# Designing an antibody Fv against a bacterial HTH marR-type domain-containing protein

Target, a bacterial HTH marR-type domain-containing protein: MPKPHKPVSPLEAHLGYWLRYVSNQVSHAFGQKLAARDVTVAEWVVMREAYDSDAVVPSALADRLGMTRGAISKLADRLIAKGLLIRKSGGSDRRFQTLALTGEGRALVPRLSVLADRNDEEFFGHLTPALRATIEAEMKTIVQRHGLKAVPVD

Starting Fv, numbered sequentially along each chain: VH: QVQLVQSGAEVKKPGSSVKVSCKASGGTFSTYDLHWVRQAPGQGLEWMGGIFVDVDEADYNQRFKGRVTITADESTSTAYMELSSLRSEDTAVYYCARLRFVVIDGQLDNYWGQGTLVTVSS VL: DIVMTQTPLSLSVTPGQPASISCRSSQSFDADISKYDLHWYLQKPGQSPQLLIYFGSNRASGVPDRFSGSGSGTDFTLKISRVEAEDVGVYYCMQRSEDSYTFGQGTKLEIK

Modelled complex:
Amino acid sequence: MPKPHKPVSPLEAHLGYWLRYVSNQVSHAFGQKLAARDVTVAEWVVMREAYDSDAVVPSALADRLGMTRGAISKLADRLIAKGLLIRKSGGSDRRFQTLALTGEGRALVPRLSVLADRNDEEFFGHLTPALRATIEAEMKTIVQRHGLKAVPVD
Amino acid sequence: QVQLVQSGAEVKKPGSSVKVSCKASGGTFSTYDLHWVRQAPGQGLEWMGGIFVDVDEADYNQRFKGRVTITADESTSTAYMELSSLRSEDTAVYYCARLRFVVIDGQLDNYWGQGTLVTVSS
Amino acid sequence: DIVMTQTPLSLSVTPGQPASISCRSSQSFDADISKYDLHWYLQKPGQSPQLLIYFGSNRASGVPDRFSGSGSGTDFTLKISRVEAEDVGVYYCMQRSEDSYTFGQGTKLEIK
């Protein structure tokens, strides 16, 4: 008779499994919607943060998004090539440049936000307001308890 | 290749409305940012408004103050511009255009329809 | 309410000679941003407009290198280093804002 294996929790017994699975599906679906506009999820995040200001400091943006300065620079370069973002000169030193949306980029953000809202409704629109508020509160509690600052990216 | 084909010329009386169509082929219509630009005889170009098809949201030139309605029908890949309360000065060629200045691989997405003459006369 | 002012409104040029068309926006813009919202079109006789220059200085596909754009802030210029017969038509600058587009009045180019 073969020996029984030691019991181990199945992957699906952990909330982390379901959180990752839902997060991946939500992000993938959103990426599909944004692809029609030639914008990635990461590029959208940069554009959304730049929308609130005429001048965004790349290092402050990197800190707020939990990304490296190199990653922000690479995303900015792609958005610049697309005509959606520019770097504003602070002299000859690139470390002192700021980021700003072009007129085309600034016009696009509200439209991409509609796609983000649709994506959120698609995955979470079945939740009652009370259950939605509970889930949000618990996620924020976890962030606060562990001092989480960086948002993991694919 | 993107093509924009507009409806034919129209003759209208003052006070009536006109609805010009713009049928798109090529590409994915839901990704279109379609704009309407008119040109009165011997005059320059005037932007009237545009629509982001996938989100069904339109922006309008305030000079028309609610006389213009821009819509799109994804099932027929067709955009529409309706101008109401027509006046003789609305006599113009009306263009639909895809005005996208994002450059990918050296390609621009900037295409114009052939234009539709609308004549307003009694 | 943006107004785009082109000068001159009409231009008559001997073939092979240069031409210059100016465009001025009534609204002050950030100089580093403004060129990315400024474009130039040519409308040849009997045709729909076609894009010549985008982002202030970039030539559209198939546009000869004798066409060049420059400028920033409120002042932009289109130059043709050597005018040819096929360059006849009306030239328009256009500026994008967040929620609108504005064309200049046009500059008619003719051959002497």

Every structure and binding effect described here is predicted by computation, not measured.

## The heavy-chain loops and the light-chain flank

Step 1. Heavy Asp33 forms a salt bridge with target Arg37, and light Asp32 rests against target Lys88. What do heavy Asp33Arg and light Asp32Ser do?

Prediction: The variant underperforms badly in silico and has no reliable pose, so the starting Fv remains the working design. Arginine probably repels target Arg37, though the serine may also contribute.

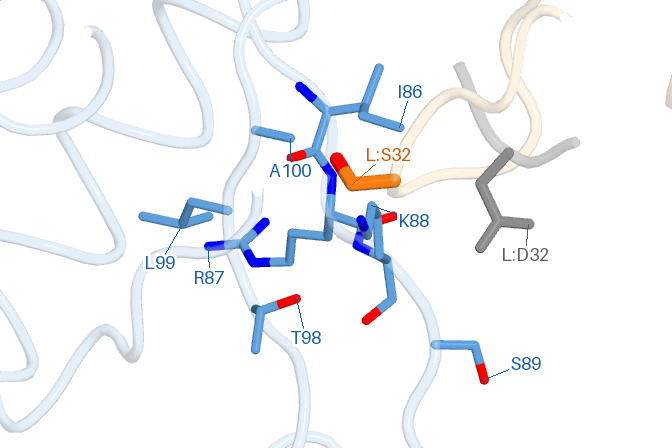
Light Asp32Ser near target Ile86 and Lys88, with the old side chain gray, the new one orange and target residues blue. In every panel, a dashed line is a polar contact in that particular model; the text goes by what most predictions agree on, which may be fewer bonds.

Step 2. Heavy Phe52 lies against target Arg37 and Arg111, while heavy Val103 grazes target Ala81 and Lys82. How do heavy Phe52Tyr and Val103Leu fare?

Prediction: They outperform the start by a wide margin in silico, and both enter the working design. Heavy Tyr52 keeps only the Arg111 contact, heavy Leu103 has no stable partner, and light Asp32 leaves target Lys88. These contacts do not explain the gain, and neither mutation can be credited alone.

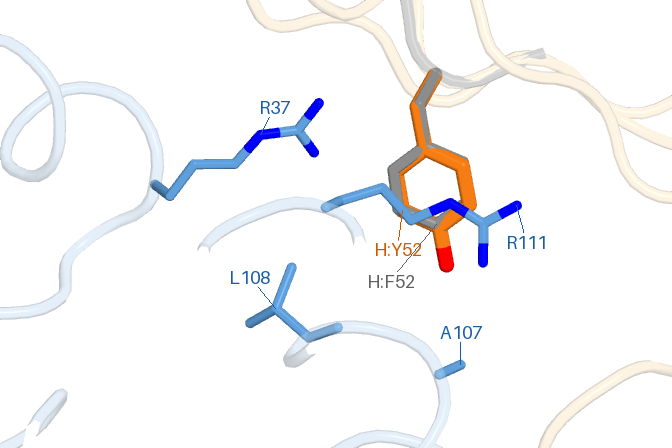
Heavy Phe52Tyr with target Arg37, Ala107, Leu108 and Arg111.

Step 3. Heavy Tyr52 touches target Arg111, and heavy Glu57 pairs with its charge. Light Asp37 hydrogen-bonds to the backbone of target Gly103 and Glu104, and light Arg96 forms a salt bridge with Glu104. What follows from heavy Tyr52Phe and Glu57Tyr with light Asp37Asn and Arg96Leu?

Prediction: This set falls far below the working design in silico. No dependable pose emerges, plausibly because two salt bridges lose their binder partners at once.

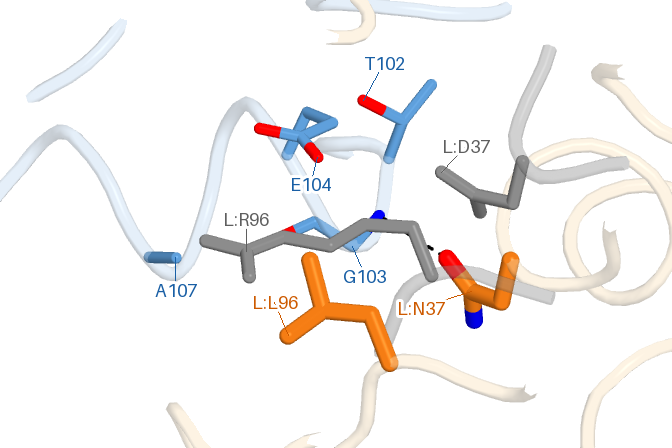
Light Arg96Leu and Asp37Asn beside target Thr102, Gly103 and Glu104.

Step 4. Heavy Asp54 makes a salt bridge with target Arg37 and a backbone hydrogen bond to target Arg118. Light Phe55 covers target Gly83. What about heavy Asp54Thr with light Phe55His?

Prediction: In silico, the pair underperforms severely. Heavy Thr54 touches target Arg37 and Leu115 but makes neither polar link, and light His55 has no lasting contact. Light Arg96 also loses its bridge to target Glu104, so reduced charge pairing is a likely cause.

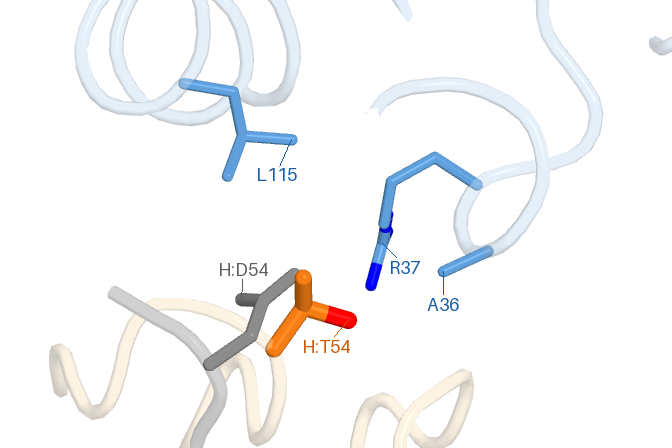
Heavy Asp54Thr with target Ala36, Arg37 and Leu115.

Step 5. Heavy Tyr52 and Asp54 engage target Arg111 and Arg37, respectively, from CDR-H2. What happens with heavy Tyr52Ala and Asp54Glu?

Prediction: The variant greatly underperforms in silico and cannot be placed with confidence. Charge is conserved, which points to the missing ring, the longer acid or both.

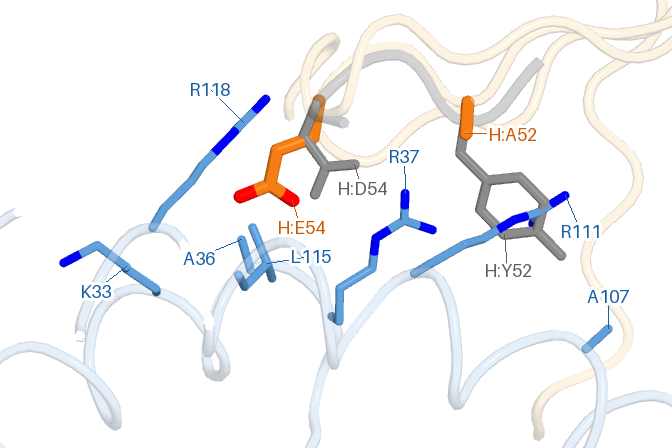
Heavy Asp54Glu and Tyr52Ala near target Arg37, Arg111 and Arg118.

Step 6. In CDR-H3, heavy Arg100 only brushes target Ala36, and heavy Val102 has no consistent contact. How do heavy Arg100Gly and Val102Ile compare?

Prediction: They underperform by a large margin in silico, leaving the pose uncertain. Such sparse contacts do not account for this, although glycine might loosen the loop.

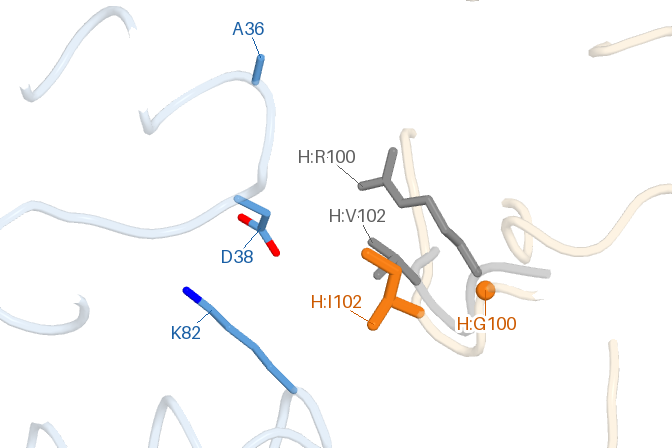
Heavy Val102Ile and Arg100Gly overlaid near target Ala36, Asp38 and Lys82.

## Around the target helix bearing Glu104 and Arg111

Step 7. Heavy Tyr52 leans on target Arg111, and light Arg96 pairs with target Glu104. What is the effect of heavy Tyr52Arg with light Arg96Ile?

Prediction: The working design far outperforms this variant in silico, and no trustworthy pose is found. Adding a positive charge beside target Arg111 while removing one beside Glu104 probably mismatches both sites.

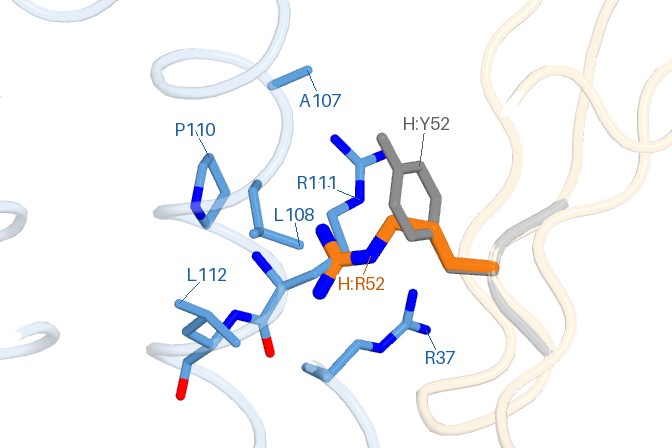
Heavy Tyr52Arg overlaid near target Arg37, Leu108 and Arg111.

Step 8. Heavy Val55 sits against target Arg111, Val114 and Leu115, and heavy Glu57 bridges to the same arginine. What do heavy Val55Asp and Glu57Gln bring?

Prediction: They underperform heavily in silico, with no settled pose. A carboxylate probably suits this partly hydrophobic patch poorly, and glutamine cannot keep the salt bridge.

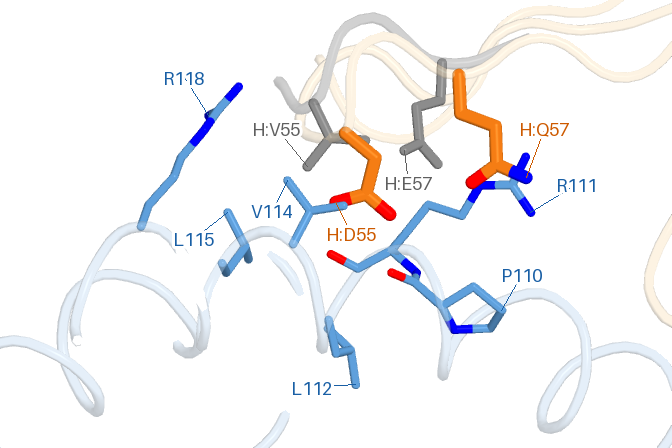
Heavy Val55Asp and Glu57Gln overlaid near target Arg111, Val114 and Leu115.

Step 9. Heavy Val55 occupies that patch, while heavy Leu99 has no regular target partner. Light Asp37 and Arg96 both engage target Gly103 and Glu104. How do heavy Val55Ile and Leu99Phe fare with light Asp37Asn and Arg96Ile?

Prediction: In silico, the combination underperforms sharply, and its placement is unresolved. Losing the charge opposite target Glu104 is one possible cause among four mutations.

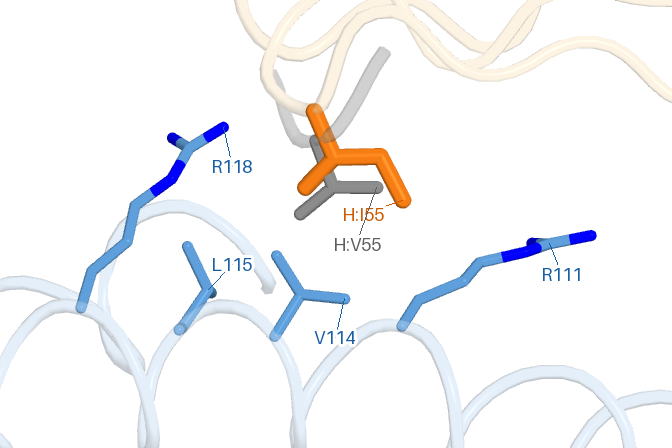
Heavy Val55Ile with target Arg111, Val114, Leu115 and Arg118.

Step 10. Heavy Asp33 pairs with target Arg37, and heavy Tyr52 meets target Arg111. Heavy Val102 lacks a stable contact, and light Ser97 skims target Gly103. What comes of heavy Asp33Asn, Tyr52Phe and Val102Thr with light Ser97Pro?

Prediction: The result is far poorer in silico, without a credible pose. Asparagine removes a charge facing target Arg37, and proline may distort CDR-L3.

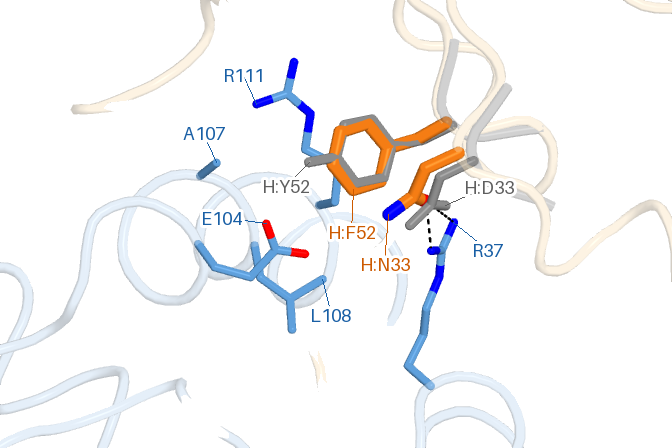
Heavy Tyr52Phe and Asp33Asn near target Arg37, Glu104 and Arg111.

Step 11. Heavy Thr31 touches target Ala36, and light Tyr36 spans target Gly83, Ile86 and Thr102. Heavy Asp59 and light Arg96 bridge to target Arg111 and Glu104, respectively. What about heavy Thr31Arg and Asp59Gly with light Tyr36His and Arg96Gly?

Prediction: This variant strongly underperforms in silico and has no clear binding position. The glycines remove two salt-bridging side chains, and histidine probably covers less surface than tyrosine.

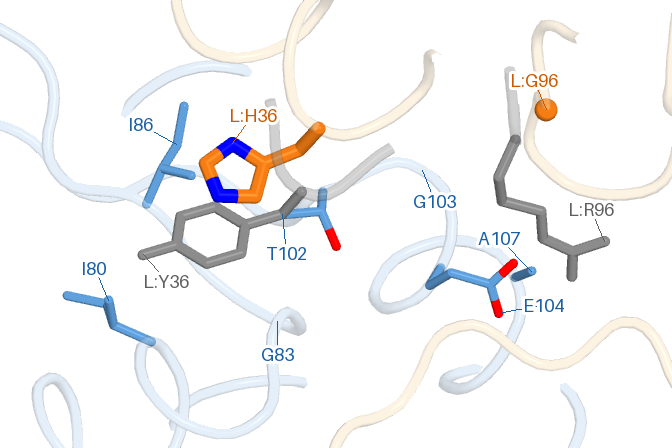
Light Tyr36His and Arg96Gly with target Gly83, Ile86, Thr102 and Glu104.

Step 12. Heavy Asp33 pairs with target Arg37, while heavy Tyr52, Val55 and Glu57 surround target Arg111. How do heavy Asp33Glu, Tyr52Phe, Val55Ile and Glu57Tyr perform?

Prediction: Together they underperform greatly in silico, giving no reliable complex. Glu57Tyr removes a salt-bridging charge, but the three conservative mutations could also disturb the fit.

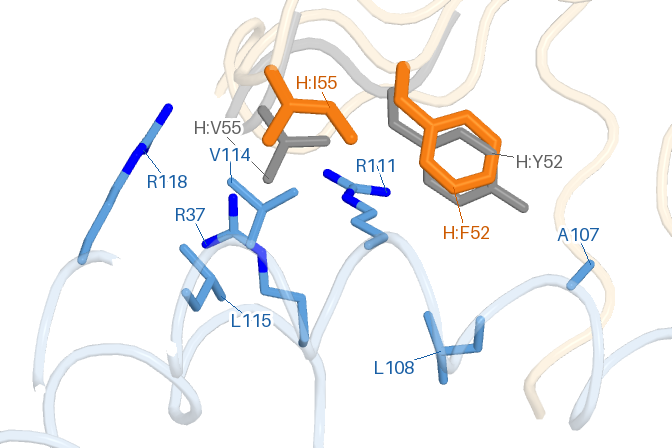
Heavy Val55Ile and Tyr52Phe near target Arg37, Arg111, Val114 and Leu115.

Step 13. Heavy Val55 meets target Val114 and Leu115, and light Asp37 and Arg96 hold target Gly103 and Glu104. Light Glu98 hydrogen-bonds to target Tyr51 and pairs with target Arg106. What follows from heavy Val55Ala with light Asp37Ser, Arg96Glu and Glu98Arg?

Prediction: The set lands far behind the working design in silico, its pose undetermined. Both CDR-L3 reversals would bring like charges together, making repulsion a likely contributor.

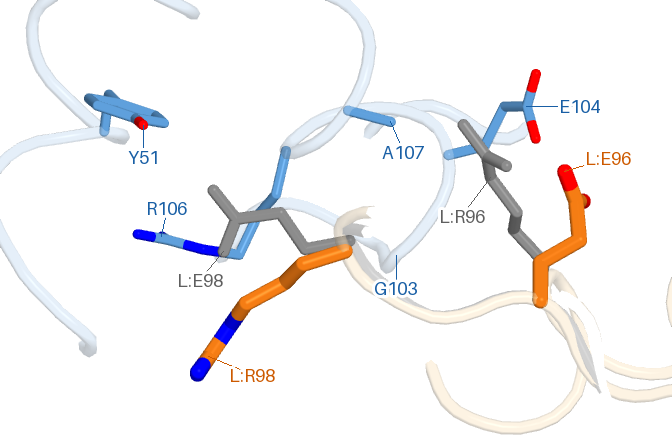
Light Glu98Arg and Arg96Glu overlaid near target Tyr51, Glu104 and Arg106.

Step 14. Heavy Tyr52 contacts target Arg111, and light Arg96 bridges to target Glu104. Heavy Val53 and light Ala31 have no persistent contacts. What do heavy Tyr52Phe and Val53Pro do alongside light Ala31Ser and Arg96Ile?

Prediction: They underperform severely in silico, and no convincing pose appears. Isoleucine cannot pair with target Glu104, and proline may reshape CDR-H2.

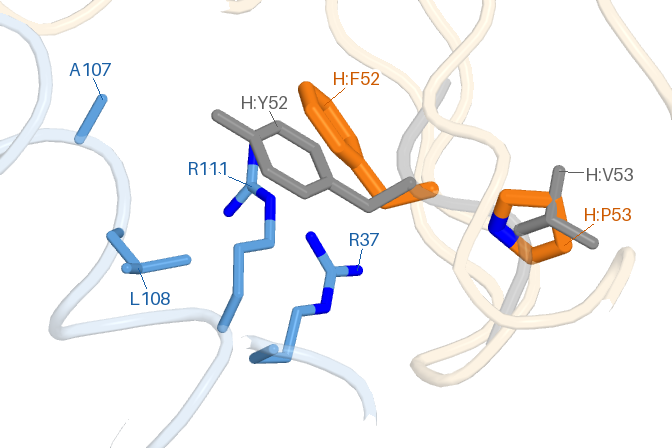
Heavy Tyr52Phe and Val53Pro with target Arg37, Ala107, Leu108 and Arg111.

## CDR-H3 and the neighboring heavy-chain loops

Step 15. Heavy Val53 in CDR-H2 and heavy Val102, Asp109 and Asn110 in CDR-H3 all lack stable target contacts. What happens with heavy Val53Ile, Val102Ile, Asp109Ser and Asn110Glu?

Prediction: The variant outperforms the working design in silico, and all four mutations carry forward. Heavy Ile102 reaches target Leu84 and Glu104, heavy Ile53 grazes target Arg37, and the other two still have no stable contact. Added packing may help, but no mutation is isolated. Val102Ile also appears in step 6, so the accompanying changes seem to matter.

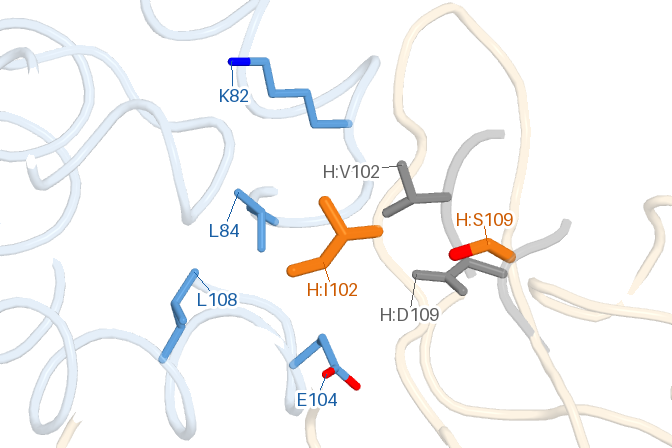
Heavy Val102Ile and Asp109Ser in an overlay with target Lys82, Leu84, Glu104 and Leu108.

Step 16. Heavy Val55 rests on target Arg111, Val114 and Leu115, and heavy Glu57 pairs with Arg111. How do heavy Val55Ile and Glu57Lys compare?

Prediction: The pair underperforms in silico and is dropped. Heavy Ile55 keeps the patch and adds target Arg118, but heavy Lys57 finds no steady partner, and light Glu98 loses its bridge to target Arg106. The lost charge pairs probably outweigh any extra packing.

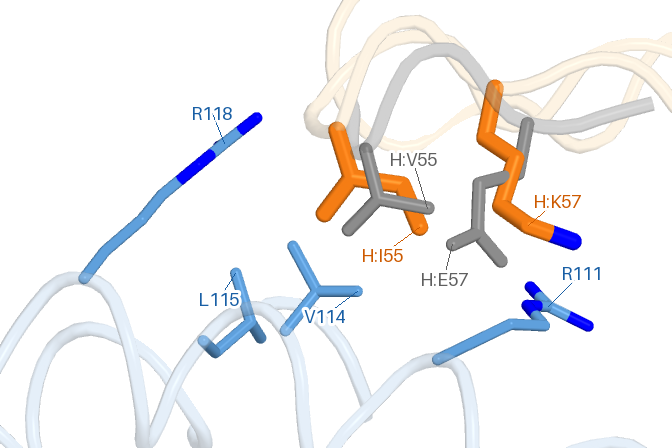
Heavy Val55Ile and Glu57Lys beside target Arg111, Val114, Leu115 and Arg118.

Step 17. Heavy Tyr32 in CDR-H1 has no lasting target contact, and heavy Ile102 lies against target Leu84 and Glu104. What is the effect of heavy Tyr32Leu and Ile102Tyr?

Prediction: In silico, this pair outperforms the working design, and both are kept. Heavy Tyr102 retains those contacts, adds target Leu108 and hydrogen-bonds to the backbone of target Arg37. Light Asp32 now touches target Ile86, and heavy Arg100 no longer sits close to the like charge of target Arg37. A ring with a polar tip plausibly suits this site, though Tyr32Leu may contribute indirectly.

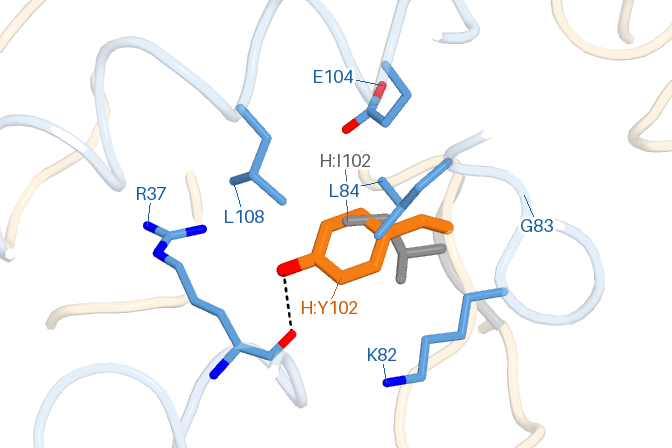
Heavy Ile102Tyr with target Arg37, Leu84, Glu104 and Leu108.

## The whole interface

The best design is the one from step 17, which far outperforms the start in silico. It carries heavy Tyr32Leu, Phe52Tyr, Val53Ile, Val102Tyr, Val103Leu, Asp109Ser and Asn110Glu, with the light chain unchanged.

Final design: VH: QVQLVQSGAEVKKPGSSVKVSCKASGGTFSTLDLHWVRQAPGQGLEWMGGIYIDVDEADYNQRFKGRVTITADESTSTAYMELSSLRSEDTAVYYCARLRFYLIDGQLSEYWGQGTLVTVSS VL: DIVMTQTPLSLSVTPGQPASISCRSSQSFDADISKYDLHWYLQKPGQSPQLLIYFGSNRASGVPDRFSGSGSGTDFTLKISRVEAEDVGVYYCMQRSEDSYTFGQGTKLEIK

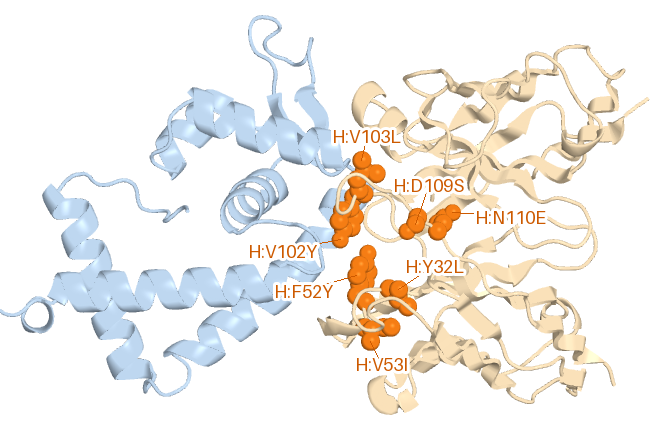
The final complex, with the target pale blue, the binder pale orange and side chains that differ from the start as orange spheres.

Because every step combines mutations, preferences at single positions are inferences. Above all, the predictions favor matched charges: heavy Asp33 and Asp54 facing target Arg37, heavy Glu57 and Asp59 facing target Arg111, light Arg96 facing target Glu104, and light Glu98 facing target Arg106. Light Asp30 also pairs with target Lys88, though no step tests it.

For packing, they favor tyrosine at heavy 52 against target Arg111, a compact hydrophobic residue at heavy 55 against target Val114 and Leu115, and tyrosine at heavy 102 against target Leu84 and Leu108. On the light chain, they favor keeping aromatic Tyr36 and Phe55 near target Gly83, with light Asp37 bonded to the backbone of target Gly103.

The predictions argue against neutralizing or reversing the paired charges, putting an acid on the hydrophobic patch, or shrinking the contacting rings. Variants that add glycine or proline to the loops also fare poorly. The favored designs keep the salt bridges intact while adjusting the heavy-chain residues around them.